The target is a thermonuclease family protein from Shewanella, possibly a single domain of it. The site lies mostly on helices, with neighboring loops and a little strand, and the binder is a nanobody.

Target sequence: MITGAHAVDSGIITVKKVVSVYDGDTFRAILPNETKDQKIRVRGVDTPEIKGQCSYEKDAALRARDFTKSLLMNAKVIQLSDVGEEKYHRVLAKVTIDGVDLANTLISEGLGRQWKGRRESWCVPVTH

Starting nanobody: QVQLVESGGGLVQPGGSLRLSCAASGFTFRDYIMIWVRQAPGKGPEWIAYIYSKTTVYRDDSTKGRFTISRDNAKNTLYLQMTSLKPEDTALYYCARLDADGNYLGYRGPGTQVTVSS

The predicted pose of the binder on its target:
Amino acid sequence: MITGAHAVDSGIITVKKVVSVYDGDTFRAILPNETKDQKIRVRGVDTPEIKGQCSYEKDAALRARDFTKSLLMNAKVIQLSDVGEEKYHRVLAKVTIDGVDLANTLISEGLGRQWKGRRESWCVPVTH
Amino acid sequence: QVQLVESGGGLVQPGGSLRLSCAASGFTFRDYIMIWVRQAPGKGPEWIAYIYSKTTVYRDDSTKGRFTISRDNAKNTLYLQMTSLKPEDTALYYCARLDADGNYLGYRGPGTQVTVSS
């Protein structure tokens, strides 16, 4: 076993199985050569929290979660890249579903926001 | 009650075009990922493409570039524009709503037959 060396590279990891989807930007999956699932945080996006501070955030969180779950559970291939580790022992990764970046999809569909280093409130009404 | 009804199929010559429609009712159409699937006799289903609002994914290499999925949320309608049709495109075409609970075809329509014949 190579110890103390840099991870082989920031190569592509193909997800073996999706176990559960917590919200729009967080899910659990089994990765190759592992028997236990890993908590995956989607790099670059923030989605509303299931236990949000207002009814709008809670409703938006369910929409984002259901969207992400629909994509993950029906995907032909799910790939992780740019993999790192986050606080709380989560795997932080760029997630590609059937060739399409999940973070960018969530943002373009209005289900998530670009992550800028801190969480912004979802409880400020959007003006037209 | 969820309903999906396809239309626009028929007999067409090779090289021809058809536009399929899928009329949806009984649910909030804009909130769901929608798909087009086809199934020829004796073959398994083929997922052509799926769409949410602006995001589209084409899963079938044989129809990529010839078929275009789109939707009109104001009319609760899903579309499949087919061009450069080939005999091997002959199949039953149906739309479906993707279900988030692991039942990945939450509901589908009865389909519309497309026959490409010289």

Both chains are numbered sequentially, without an antibody scheme. All structures and effects on binding here are a prediction model's presumably reasonable guesses, not measurements.

At the start, the binder's Ile33, Tyr50, Tyr52 and Val57 cover the target's hydrophobic Phe67, Leu71 and Val100. CDR2 also forms hydrogen bonds to target Glu109, while CDR3 reaches target Asp66, Lys69 and Asn74. Each design is built on and compared with the reference, the best design so far, which is initially the starting nanobody.

Problem: What does I33K, in CDR1, do?

Solution: The predicted effect is negative. Binder Ile33 rests against target Phe67 and Leu71, whereas the lysine design cannot be placed with confidence. A charged group probably suits this greasy patch poorly, since burying it means stripping away water.

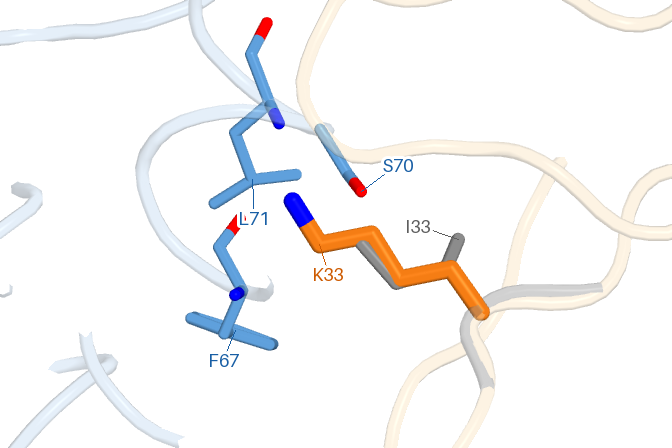
I33K laid onto the reference pose, with the old side chain gray, the new one orange, and target Phe67, Ser70 and Leu71 blue. Each close-up shows one of several predicted models, with close polar atoms joined by dashes; a bond that most other predictions lack is treated as absent in the text.

Problem: How does Y50N, in CDR2, fare?

Solution: It has a strongly negative predicted effect. Binder Tyr50 lies against target Leu71 and hydrogen-bonds to Asp98; with asparagine, no reliable arrangement emerges. Asparagine can form hydrogen bonds, but it likely lacks the reach and surface to serve both partners.

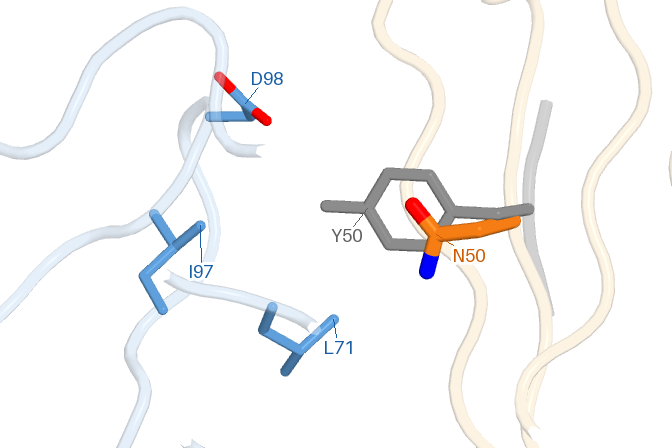
Y50N beside target Leu71, Ile97 and Asp98.

Problem: What follows from Y52F/Y104S, in CDR2 and CDR3?

Solution: The predicted effect is positive, and this design becomes the reference. Binder Phe52 keeps tyrosine's contacts with target Phe67 and Glu109, suggesting that the hydroxyl is dispensable. Binder Ser104 hydrogen-bonds to target Asn74, which Tyr104 only grazes. Either swap, or both, could account for the gain.

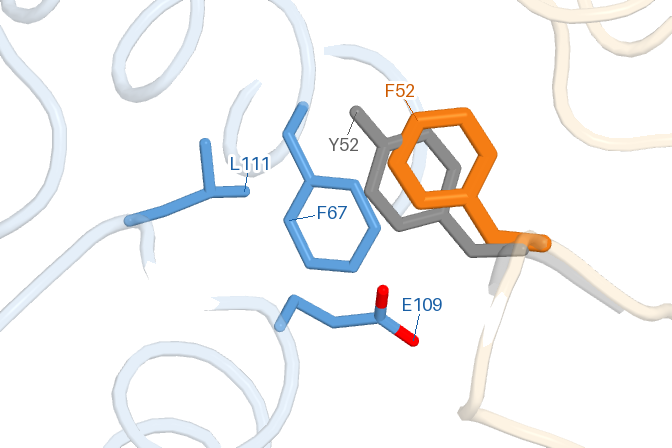
Y52F with target Phe67, Glu109 and Leu111.

Problem: What happens with threonine in CDR2, through Y50T?

Solution: The effect is predicted to be strongly negative. In place of tyrosine's contacts with target Leu71 and Asp98, there is only an uncertain pose. Like asparagine, threonine is small and polar, which suggests that polarity alone cannot replace the long aromatic side chain.

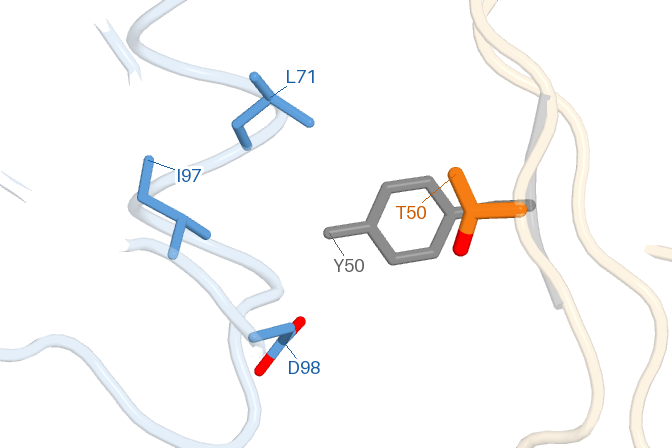
Y50T overlaid on the reference pose, with target Leu71, Ile97 and Asp98.

Problem: How does K54Y, in CDR2, compare with the reference?

Solution: Its predicted effect is negative. Binder Lys54 makes a backbone hydrogen bond to target Glu109, while Tyr54 merely leans on that residue. Losing the bond, or the positive charge near an acidic side chain, may be the cost.

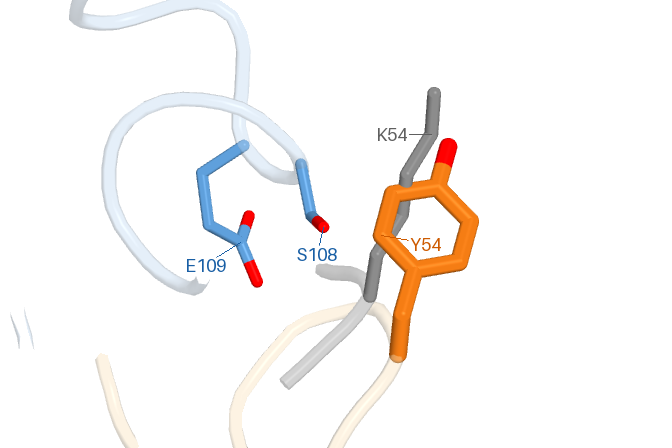
K54Y near target Ser108 and Glu109.

Problem: What does K54H/A100Y, spanning CDR2 and CDR3, bring?

Solution: The pair has a negative predicted effect. Binder His54 keeps the backbone bond to target Glu109 and adds packing there and on Ser108. Binder Tyr100 touches target Asp66 as well as alanine's partner, Lys69. However, binder Ser53 loses its hydrogen bond to Glu109. Both replacements of Lys54 give up a dependable positive charge, a possible common cause, though the swaps here cannot be separated.

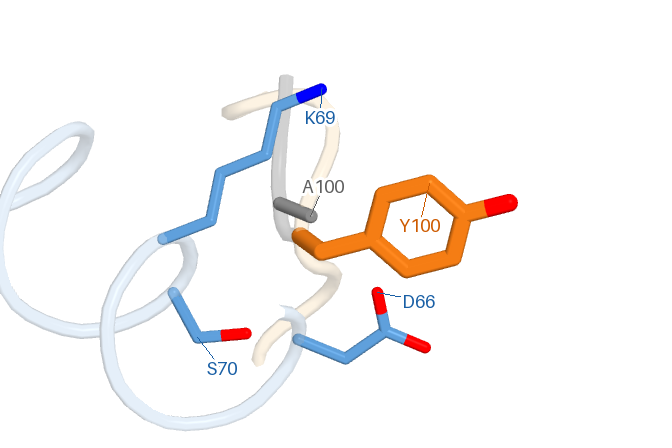
A100Y with target Asp66, Lys69 and Ser70.

Problem: What comes of T55N, in CDR2?

Solution: Here the predicted effect is strongly negative. Binder Thr55 sits against target Thr105 and bonds to Glu109 through both backbone and side chain. Asn55 only contacts target Ser108, and binder Arg59 loses its hold on target Asn74, Lys76 and Asp98. The threonine may help position this whole stretch of CDR2.

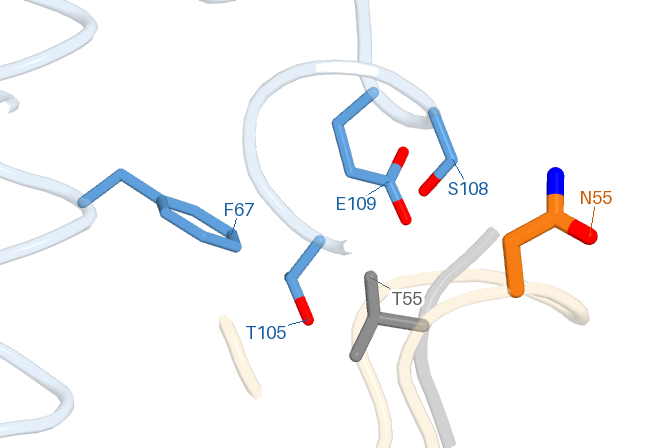
T55N among target Phe67, Thr105, Ser108 and Glu109.

Problem: How does S53T/N103D, in CDR2 and CDR3, turn out?

Solution: The predicted effect is negative. Binder Thr53 retains serine's hydrogen bond to target Glu109 and adds a backbone one. Binder Asn103 brushes target Asn74, but Asp103 has no steady partner, and neighboring Ser104 loses its bond to Asn74. The cost may lie in CDR3, although neither swap is tested alone.

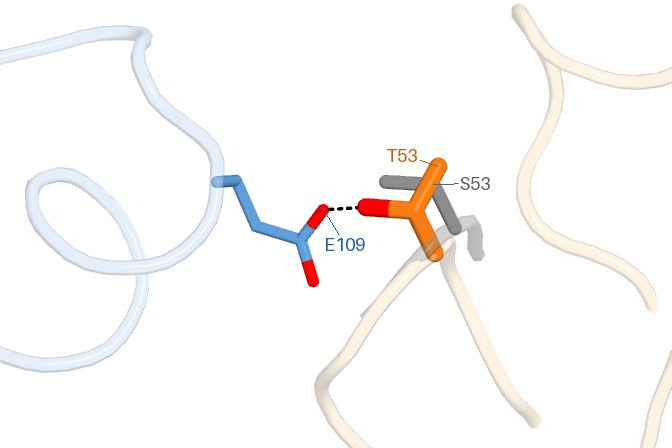
S53T next to target Glu109.

Problem: What is the result of Y50F/V57L, both in CDR2?

Solution: Together they have a strongly negative predicted effect, and the pose becomes unreliable. Phenylalanine lacks the hydroxyl with which binder Tyr50 can bond to target Asp98, and leucine adds bulk where binder Val57 meets target Val100. Either change could be responsible.

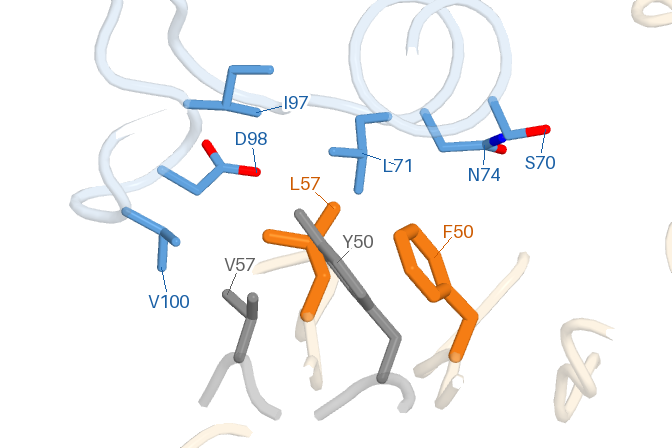
Y50F/V57L with target Leu71, Asp98, Val100 and nearby residues.

Problem: What about I33Y/R59W, in CDR1 and CDR2?

Solution: A strongly negative effect is predicted, with no trustworthy placement. Tyrosine may crowd target Phe67 and Leu71, where isoleucine fits. Tryptophan cannot reproduce the salt bridge from binder Arg59 to target Asp98, and may also disturb the contacts with target Asn74 and Lys76. Each swap's share is unknown.

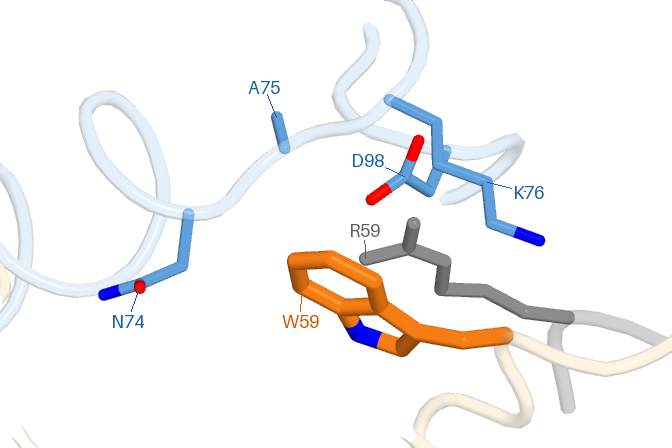
R59W beside target Asn74, Ala75, Lys76 and Asp98.

Problem: How does S53K, in CDR2, fare?

Solution: Its predicted effect is positive, so S53K joins Y52F/Y104S in the reference. Binder Ser53 hydrogen-bonds to target Glu109, yet Lys53 hardly meets it, so the contacts do not explain the gain. Longer-range attraction to the glutamate is one possibility.

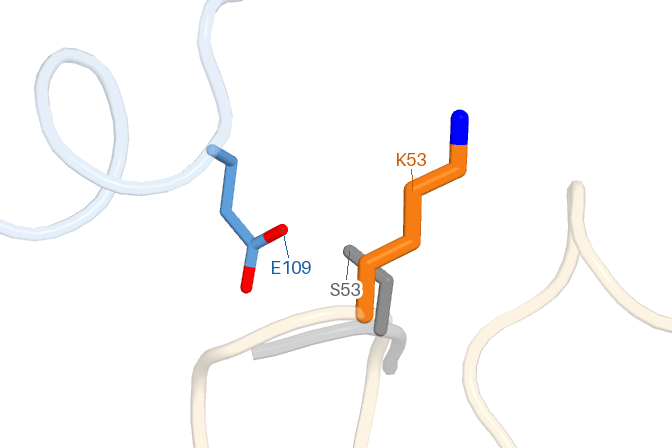
S53K next to target Glu109.

Problem: What does T55Y/G102I, in CDR2 and CDR3, do?

Solution: The predicted effect is strongly negative, and the binder's position becomes uncertain. Tyrosine may be too large for threonine's place against target Thr105 and Glu109. Binder Gly102 only skims target Met73 and Asn74, but isoleucine could restrict the loop's shape, so neither swap can be singled out.

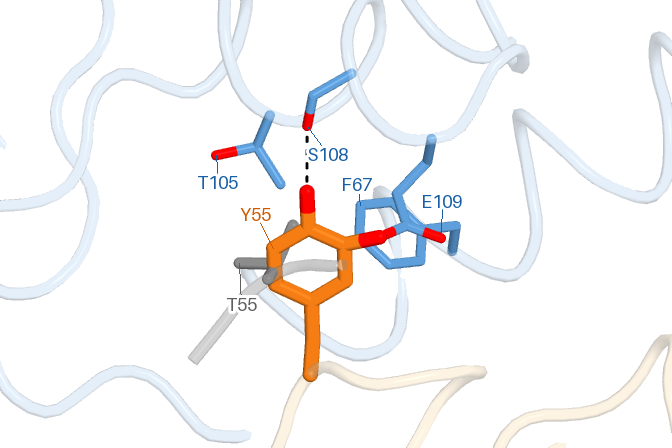
T55Y among target Phe67, Thr105, Ser108 and Glu109.

Problem: What follows from S104L, in CDR3?

Solution: This swap has a negative predicted effect. In the current reference, binder Ser104 only grazes target Asn74. Leu104 sits against it more fully, and binder Ala100 gains contact with target Asp66. These added contacts leave the decline unexplained, though a small polar residue may suit the spot better.

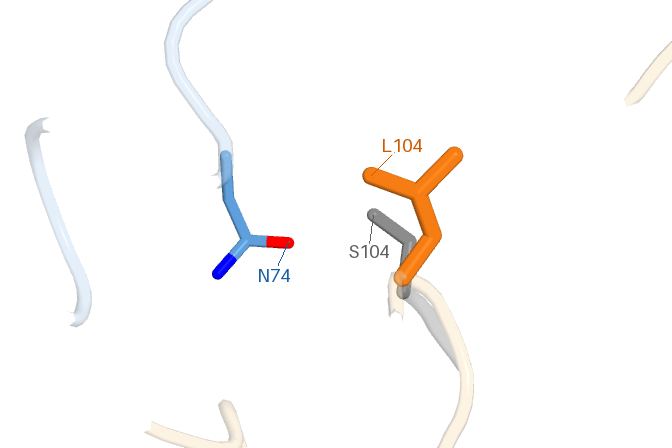
S104L beside target Asn74.

Problem: How does T55Q/A100L, in CDR2 and CDR3, compare?

Solution: The effect is predicted to be strongly negative, and no dependable pose appears. Glutamine may be too long to reproduce binder Thr55's bonds to target Glu109. Leucine may crowd the spot where binder Ala100 touches target Lys69 and makes a backbone hydrogen bond to Ser70. The two possibilities remain entangled.

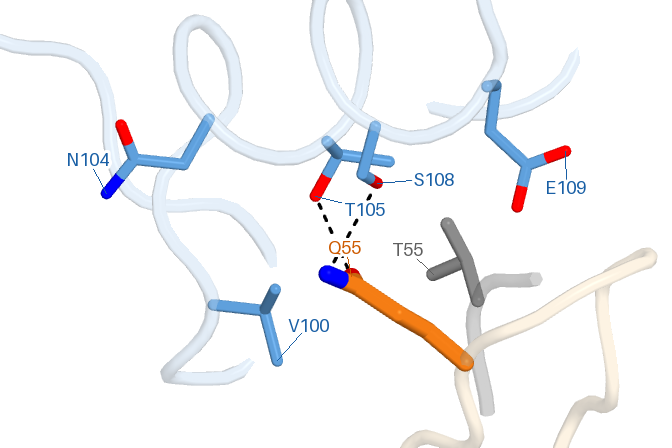
T55Q with target Val100, Asn104, Thr105, Ser108 and Glu109.

Problem: What happens with R59A, in CDR2?

Solution: The predicted effect is negative. Binder Arg59 forms a salt bridge with target Asp98, lies along Lys76 and hydrogen-bonds to the backbone of Asn74. Alanine keeps none of this. Binder Trp47, in the framework, shifts from target Asn74 to Lys76, and binder Lys53 gains a backbone bond to target Glu109, apparently without making up the loss.

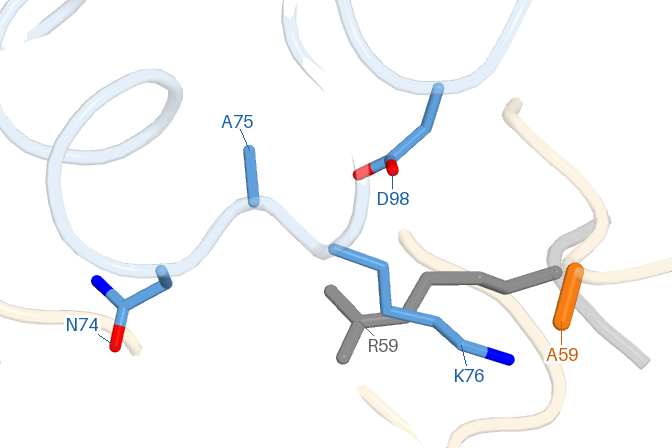
R59A near target Asn74, Ala75, Lys76 and Asp98.

Problem: What comes of F52V/L98I, in CDR2 and CDR3?

Solution: This pair's predicted effect is strongly negative, leaving the pose in doubt. Valine probably cannot span target Phe67 and Glu109 as the ring does, while isoleucine changes the branching where binder Leu98 meets target Ser70 and Asn74. Either could spoil the fit.

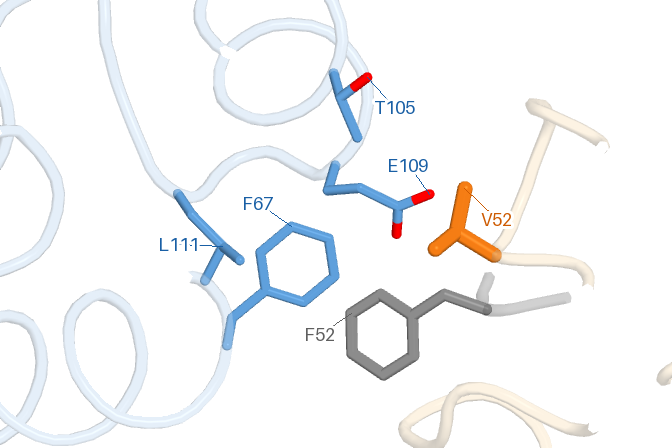
F52V among target Phe67, Thr105, Glu109 and Leu111.

The best design overall carries Y52F/S53K/Y104S. Relative to the start, the predicted effect is strongly positive, and the interface is modelled with moderate confidence.

Final nanobody: QVQLVESGGGLVQPGGSLRLSCAASGFTFRDYIMIWVRQAPGKGPEWIAYIFKKTTVYRDDSTKGRFTISRDNAKNTLYLQMTSLKPEDTALYYCARLDADGNSLGYRGPGTQVTVSS

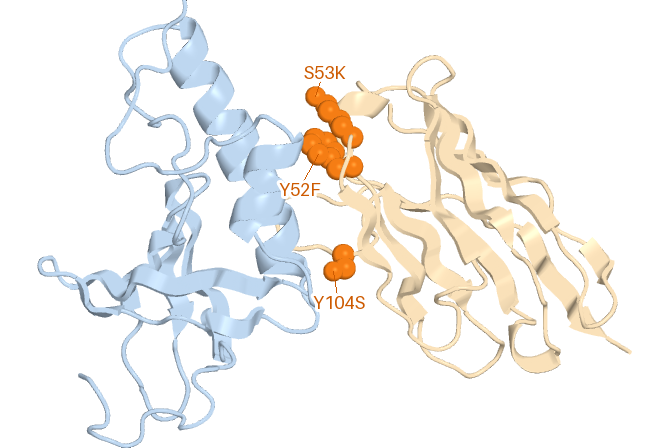
The whole final complex, with the target pale blue, the binder pale orange and the side chains of Y52F/S53K/Y104S as orange spheres.

The predictions favor a binder that covers target Phe67, Leu71 and Val100 with fitted hydrophobic side chains: Ile33, Tyr50, an aromatic ring at 52, and Val57. Around this patch, they favor polar partners for the target's acids. Binder Tyr50 and Arg59 engage target Asp98, while binder Thr55 and the backbone of Lys54 engage target Glu109, with lysine preferred at both 53 and 54.

In CDR3, the favored design keeps Leu98 and small residues at 100, 102 and 104, although only 104 is tested alone. The changes to avoid, on these predictions, are shrinking Tyr50, replacing Thr55, placing lysine at 33 and removing the side chain of Arg59. Extra contact from a bulkier residue is, by itself, no sign of better predicted binding.